Biochemist: Which surface of the target, a bacterial nucleoside triphosphate pyrophosphatase, does this 86-residue minibinder cover?

Target: MKFNLTHQYILASSSIMRQRILKQLDIPFSIVPSNIDESRLDGETPDQLVARLGRQKCEAIGESYPDAVVVSGDQVMTLDDQILGKPSDKEDAFQQLSQCSGKLVTSLSNVSVLFQETVLQKTTSCRVKFRTLSENSIKSYIKDDGILNCAGSLCVEGLGILFLESIESTDPYAIYGLPLIALTELFQHHGLVDL

Starting binder: NPQYEAMKGLFDIGENAPEEEIDESIEALEELREAFAALAAALLERVEEEGAAWYDDDSPALHALLAAEQAVRYTEVSIEHLRERR

Folding the sequences together gives this model.
């Protein structure tokens, strides 16, 4: 099993978690953060949003790096019909987590790969069941400023895992923001790896 | 990535380079790999001392650590490619 390393690989994200996850493939890559407008369009579903942003992020970077393999991701958390993005502050984080208490939340993680003017992408869902959360455990958890980087205030790599009753997904890394099983499939379809 | 192509050129040698030049480049890259690995080890200690969370996208220590680890991987791949040419 061998990756094609004659092309540069670029991760179009400043996410530490995505960098750490991509590192597991043991290929060298560069970080070139995308800077696109991530505002939701009127009437856009959560699935449409993550797919559009995933594509736009890698296309924006690919304009400057036409020969590179550009990997991007986008993730949202949803509760019923509500999108739970990164909280604006700790009060917003408290409200987001209070709304999730005892509920089933859906995480949508898109990964997109641009190579030779073709974008392939896949969105992986995670069904995330929250425990009933006490007010005091939420207050203790949000003392960490880093939770502001996590959609729905849920940092599963950190202590956010203590809030969960279960996670169901086809991809063990999708909840962390980069579905590696999906990404490997996209690399295969681009002809970048033989399995 | 013009910056990436420029950096790649610094460690690229001609396709027709003699074996002695290839061996010298491998030796230099081995020294660089060891230096980057030592840097990564030191940065990991810094990350642990600071208690930086792996989801903290603004942590300079975490970004530096990951960059050093990627530099190690780039030198390893470059060495492997040069050895295949020998």
């Amino acid at each position: 099993m061998k990756f094609n390393l004659t092309h540069q690989y670029i991760l179009a994200s400043s996410s530490i978690m995505r960098q750490r996850i991509l590192k597991q493939l043991d290929i060298p890559f560069s970080i070139v953060p995308s800077n696109i407008d991530e505002s939701r369009l009127d009437g856009e579903t959560p699935d449409q949003l993550v797919a559009r942003l995933g594509r736009q992020k890698c296309e924006a970077i690919g304009e400057s790096y036409p020969d590179a393999v550009v990997v991007s991701g986008d993730q949202v958390m949803t509760l019923d019909d509500q999108i739970l993005g990164k909280p604006s502050d700790k009060e917003d984080a408290f409200q987001q987590l209070s709304q999730c208490s005892g509920k089933l939340v859906t995480s949508l993680s898109n990964v997109s790969v641009l190579f030779q003017e073709t974008v392939l992408q896949k969105t992986t869902s995670c069904r995330v069941k929250f425990r009933t959360l006490s007010e005091n455990s939420i207050k203790s958890y949000i003392k960490d400023d880093g939770i502001l980087n996590c959609a729905g205030s849920l940092c599963v790599e950190g202590l956010g895992i203590l809030f969960l009753e279960s996670i169901e997904s086809t991809d063990p890394y999708a909840i962390y923001g980069l579905p590696l099983i999906a990404l490997t499939e996209l690399f295969q379809h681009h002809g970048l790896v033989d399995l | 990535n013009p910056q990436y192509e420029a950096m790649k050129g610094l460690f690229d040698i001609g396709e027709n380079a003699p074996e002695e030049e290839i061996d010298e480049s491998i030796e230099a890259l081995e020294e660089l790999r060891e230096a980057f690995a030592a840097l990564a080890a030191a940065l990991l200690e810094r990350v642990e001392e600071e208690g930086a969370a792996w989801y903290d996208d603004d942590s300079p220590a975490l970004h530096a650590l990951l960059a050093a680890e990627q530099a190690v991987r780039y030198t390893e791949v470059s060495i492997e490619h040069l050895r295949e040419r020998r």

Structural biologist: Mainly a stretch near the target's N-terminus, including the helix bearing Ile16 and the loop around Pro28, plus a patch between Asp144 and Gly158. All structures and outcomes here are model predictions, so experiments might show otherwise.

Biochemist: What does Y74N do? Tyr74, in the binder's third helix, lies against target Pro28 and Phe29 and hydrogen-bonds to Ser30.

Structural biologist: The design is inferior by the score, so the start remains the running best. No reliable pose emerges, perhaps because the small amide covers less of that nonpolar patch.

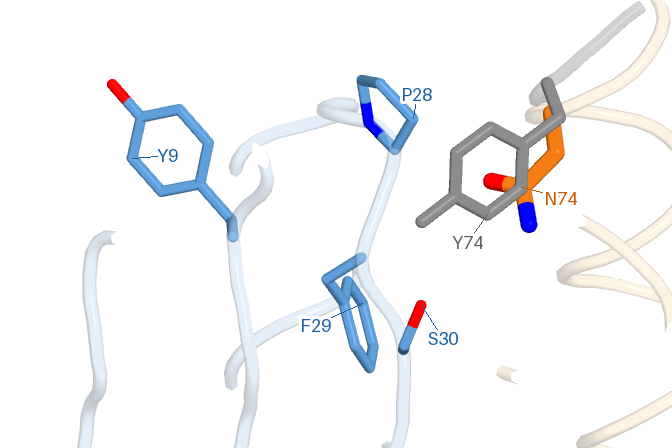
Y74N near target Pro28, Phe29 and Ser30, with the old side chain gray, the new one orange and the target blue. Here and below, any dashes link polar atoms that lie close in one sampled model; only those that persist from model to model count as bonds in the text.

Biochemist: Suppose Y74N comes with A61L, at a third-helix alanine with no consistent target contact.

Structural biologist: The modelled interface deteriorates greatly, again without a dependable pose. Leucine seems to add harm, though contacts don't reveal why.

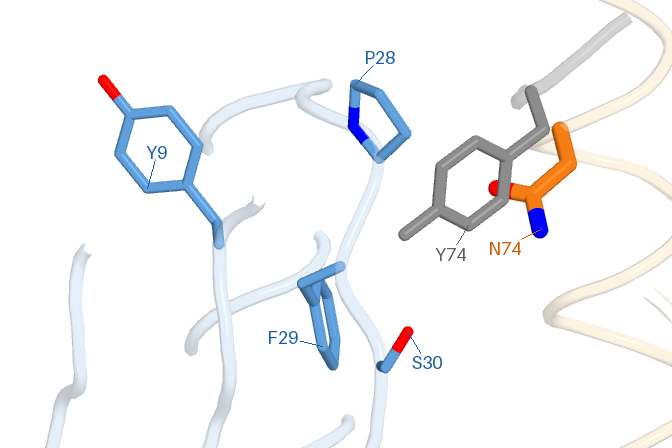
Y74N in this pairing, near target Pro28, Phe29 and Ser30.

Biochemist: And Y55G with R73K? The binder's loop residue Tyr55 hydrogen-bonds to target Asp144 and touches Gly146, Cys150, Cys155, Glu157 and Gly158. Its third-helix Arg73 touches Pro28 and grips Asp26 by a salt bridge and a backbone hydrogen bond.

Structural biologist: That is expected to reduce affinity sharply, and the binder's placement becomes uncertain. Glycine presumably leaves the ring's niche empty, but lysine may share the blame.

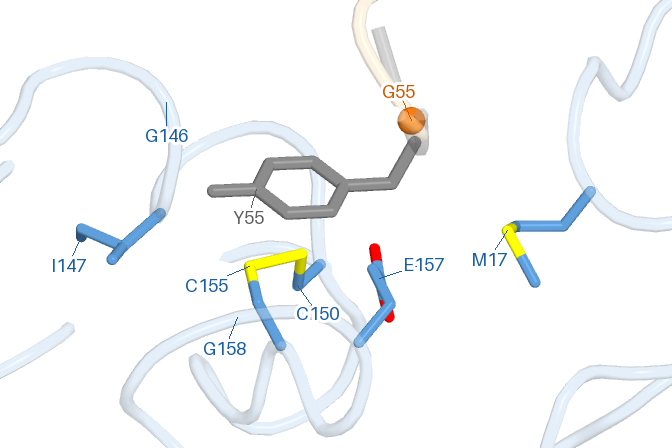
Y55G near target Cys150, Cys155 and Glu157.

Biochemist: What about Y74N with E15R? Glu15, in the binder's first helix, has no lasting target contact.

Structural biologist: This design is far superior by the score and becomes the running best. Arg15 reaches target Thr6, while Asn74 keeps only Pro28. Binder Asn1 gains target Val32 and binder Tyr4 gains Ile10 and Ser30, though binder Asp57 leaves Asn149. Since Y74N alone was unfavorable, arginine earns the credit in this background, possibly by seating the first helix better.

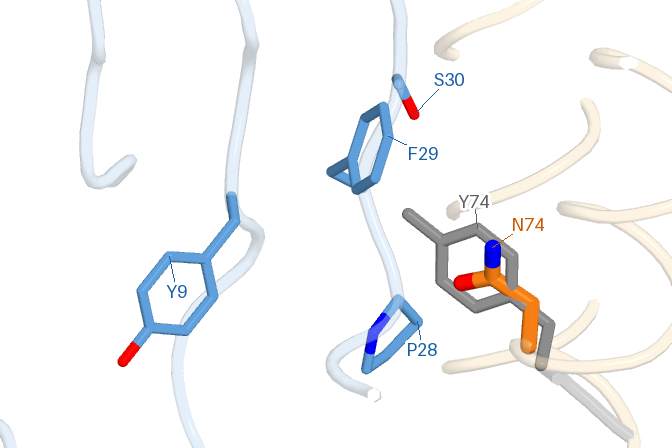
Y74N, here accompanying E15R, near target Pro28, Phe29 and Ser30.

Biochemist: How does F11Y fare on that design? Binder Phe11, also in the first helix, rests against target Thr6 and Gln8.

Structural biologist: The modelled interface deteriorates severely, leaving no trustworthy pose. The added hydroxyl may lack room or a hydrogen-bonding partner.

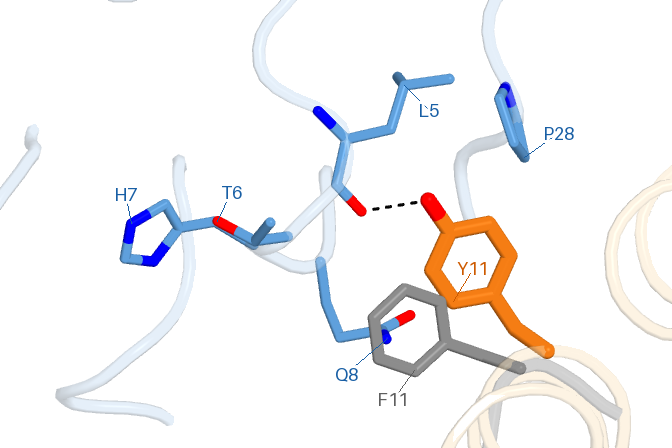
F11Y near target Leu5, Thr6 and Gln8.

Biochemist: Take Q3F with L66F. The binder's first-helix Gln3 touches target Ile31, and its third-helix Leu66 touches Ile16 and Gln19.

Structural biologist: The pair is inferior by the score. Phe3 shifts to target Ser30, Phe66 adds Arg20, and binder Trp54 loses Ile16. The larger ring at 66 might crowd that tryptophan, but neither replacement is isolated.

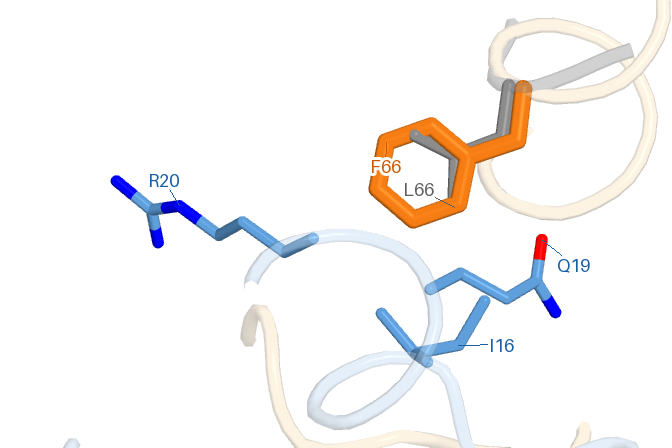
L66F near target Ile16, Gln19 and Arg20.

Biochemist: And Y4D? Tyr4, in the binder's first helix, nestles among target Gln8, Ile10, Ser30 and Tyr65.

Structural biologist: A large reduction in affinity is expected, and no convincing pose appears. A short, charged side chain probably cannot replace a ring on this partly hydrophobic surface.

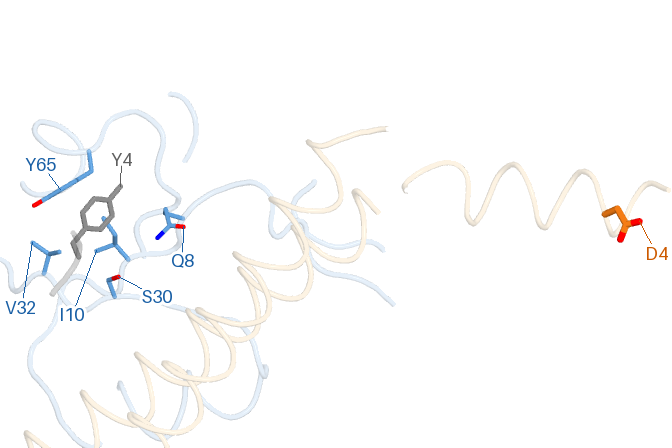
Y4D laid onto the earlier design's pose, near target Gln8, Ile10, Ser30 and Tyr65.

Biochemist: What follows from W54Y with N74W? The binder's loop residue Trp54 contacts target Ile16 and Arg20, while Asn74 touches Pro28.

Structural biologist: The design is about level by the score, so the running best stands. Tyr54 touches target Met17 and Arg20 and hydrogen-bonds to Arg20 and Glu157. Trp74 covers Gln8, Pro28 and Phe29, bonding to the last one's backbone. However, binder Tyr55 gains Met17 but loses Asp144, Gly146 and Cys150, so gains and losses may cancel.

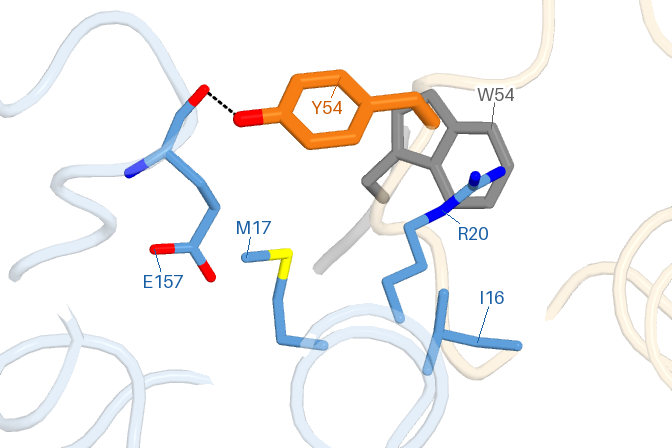
W54Y near target Ile16, Met17, Arg20 and Glu157.

Biochemist: Consider Y4H, at that same first-helix tyrosine, with H63Y. Binder His63, in the third helix, touches target Ser14 and Ile16.

Structural biologist: The modelled interface deteriorates. His4 keeps most of its neighbors and hydrogen-bonds to target Ser30, but trades Gln8 for Val32. Tyr63 stays on Ile16 and bonds to Ser14's backbone, while binder Gln70 swaps its bond to Phe29's backbone for one to Gln19. The new hydrogen bonds apparently don't compensate, and either replacement could be responsible.

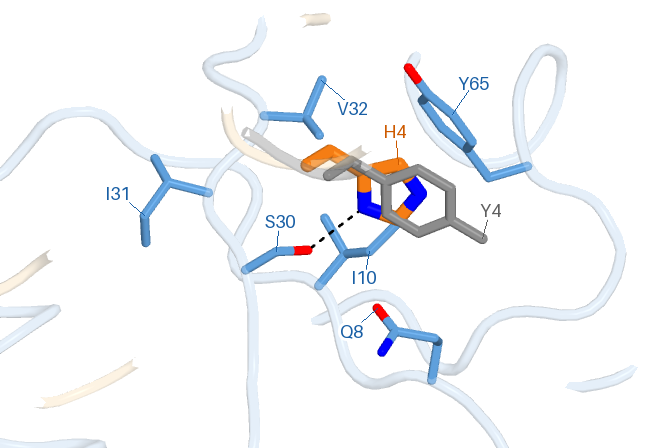
Y4H near target Gln8, Ile10, Ser30, Val32 and Tyr65.

Biochemist: What about L62V with E69L in the binder's third helix? Leu62 touches target Ile16, and Glu69 touches Lys23.

Structural biologist: The design is far inferior by the score, with no settled pose. Valine shortens a hydrophobic contact and leucine removes a charge that complements lysine; either could matter.

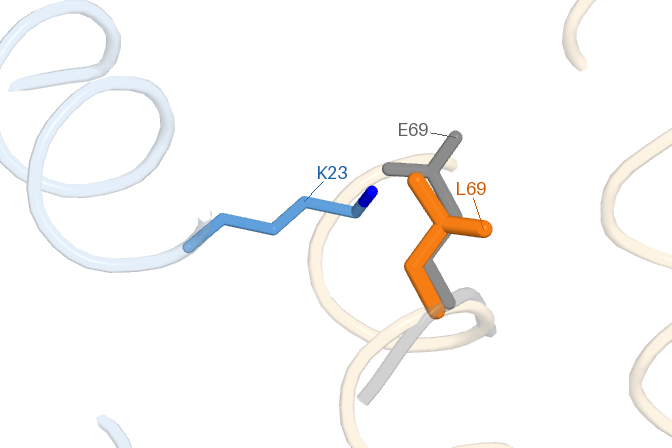
E69L laid onto the earlier design's pose, near target Lys23.

Biochemist: And N74H alone, where the binder's asparagine touches only target Pro28?

Structural biologist: The modelled interface improves, making this the running best. His74 contacts both Pro28 and Phe29, and binder Tyr55 and Asp57 pick up target Asn149. A compact ring plausibly covers this patch better than an amide.

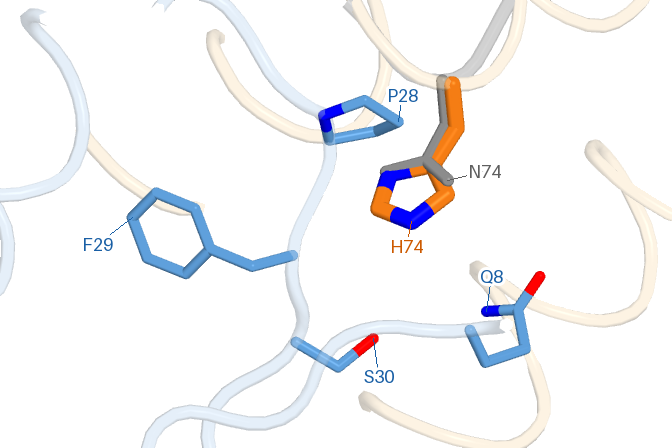
N74H near target Pro28, Phe29 and Ser30.

Biochemist: How about D57I with Q70R? The binder's loop residue Asp57 touches target Ser15 and Asn149 and hydrogen-bonds to Ile16's backbone. Its third-helix Gln70 bonds to Phe29's backbone.

Structural biologist: Together they are expected to reduce affinity greatly, and the pose is unresolved. Isoleucine's side chain cannot hydrogen-bond, and arginine may be too long, but their effects aren't separable.

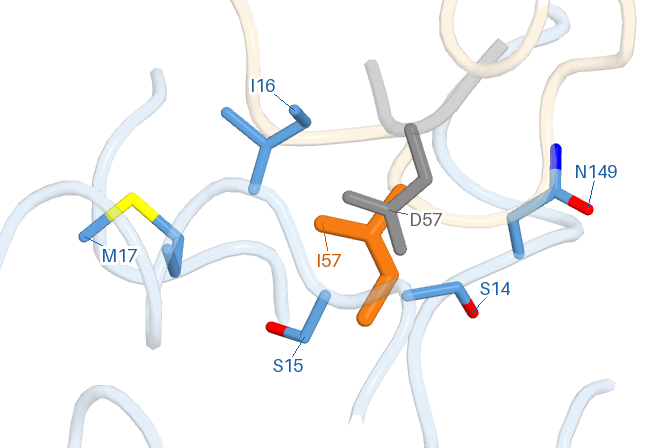
D57I near target Ser15, Ile16 and Asn149.

Biochemist: And D56P with R73L? Asp56, in the binder's loop, only grazes target Ile16 and Asn149, while Arg73 still grips Asp26.

Structural biologist: The modelled interface deteriorates markedly. Pro56 brushes target Gly146 and Asn149. Leu73 stays against Asp26 and Pro28, without the salt bridge or hydrogen bond. Losing those may hurt, as may proline's constraint on the loop, since binder Trp54 also moves from Ile16 to Met17.

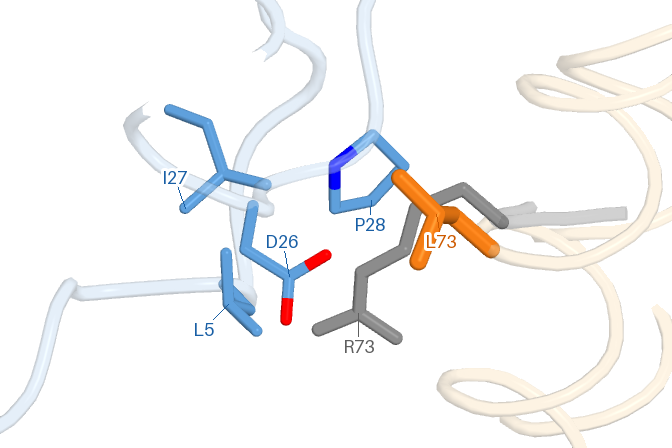
R73L near target Leu5, Asp26 and Pro28.

Biochemist: What happens with R73K and H74Y, replacing the binder residues that meet target Asp26, Pro28 and Phe29?

Structural biologist: By the score, the design is far inferior. Yet Lys73 preserves both bonds to Asp26, and Tyr74 keeps Pro28 and Phe29 while bonding to Ser30. Binder Gln3 loses its hydrogen bond to target Ile31's backbone, but the contacts hardly explain so large a drop.

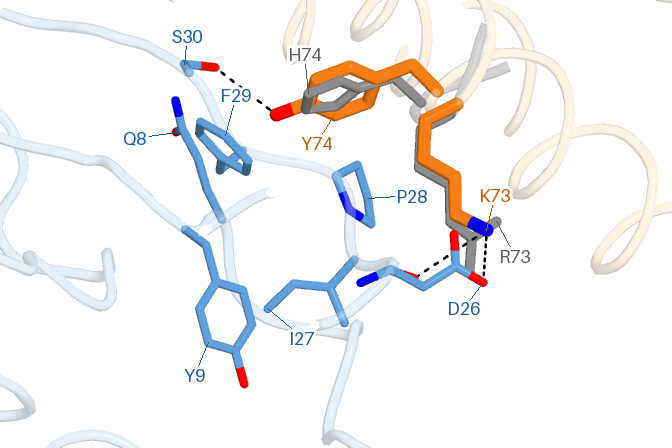
R73K and H74Y near target Asp26, Pro28, Phe29 and Ser30.

Biochemist: And M7K? Met7, in the binder's first helix, makes only glancing contact with target Ser30.

Structural biologist: Expected affinity falls steeply. Lys7 finds no consistent partner, and binder Asn1, Gln3 and Tyr4 lose contacts with target Tyr65, Ile31 and Gln8, respectively. Methionine may help position this helix in a way a charged residue cannot.

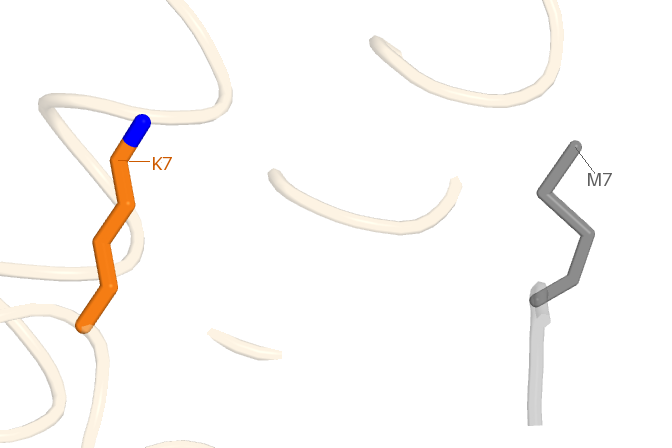
M7K, with the old binder laid onto the new pose and no target residue close enough to draw.

Biochemist: What of Q3Y? Binder Gln3 touches target Ile31 and hydrogen-bonds to its backbone.

Structural biologist: The modelled interface is essentially as good as before, and the running best stays. Tyr3 lies against target Ser30 and Ile31, perhaps making up for the lost bond with extra packing.

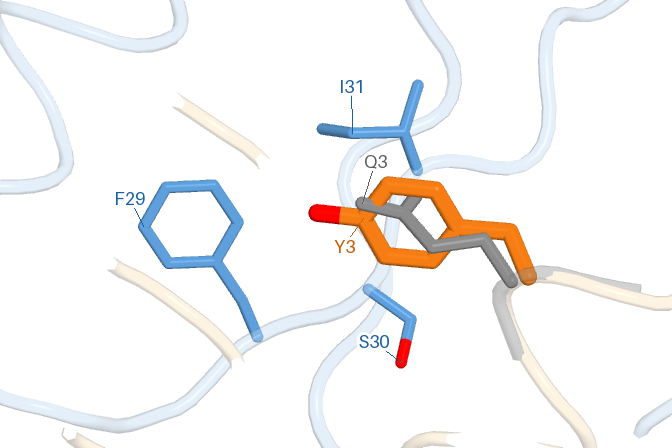
Q3Y near target Phe29, Ser30 and Ile31.

Biochemist: Which design is best overall?

Structural biologist: The one carrying E15R and Y74H relative to the start. It is far superior by the score, and its interface is predicted with confidence.

Final binder: NPQYEAMKGLFDIGRNAPEEEIDESIEALEELREAFAALAAALLERVEEEGAAWYDDDSPALHALLAAEQAVRHTEVSIEHLRERR

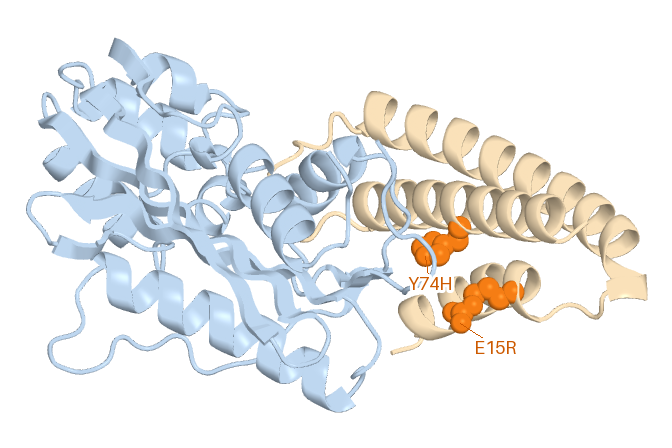
The final complex, with the target pale blue, the binder pale orange and side chains that differ from the start as orange spheres.

Biochemist: So what does this target want from a binder?

Structural biologist: In the binder's first helix, the predictions favor Arg15, which hydrogen-bonds to target Thr6's backbone in the final design, along with aromatic Tyr4 and Phe11 and nonpolar Met7. They disfavor aspartate at 4, lysine at 7 and tyrosine at 11, whereas position 3 accepts glutamine or tyrosine. At 74, histidine is preferred to asparagine against target Pro28 and Phe29.

Elsewhere the evidence comes from paired replacements, so it is less certain. The predictions favor keeping an aromatic residue at binder position 54, Tyr55 in its niche by target Cys150 and Cys155, and Leu62, His63 and Leu66 around target Ile16. They also favor binder Asp57 and Gln70 for backbone hydrogen bonds, Glu69 opposite target Lys23, and Arg73 opposite target Asp26. Designs that strip away these rings or charges fare poorly in the models, and extra contacts alone are no guarantee of improvement.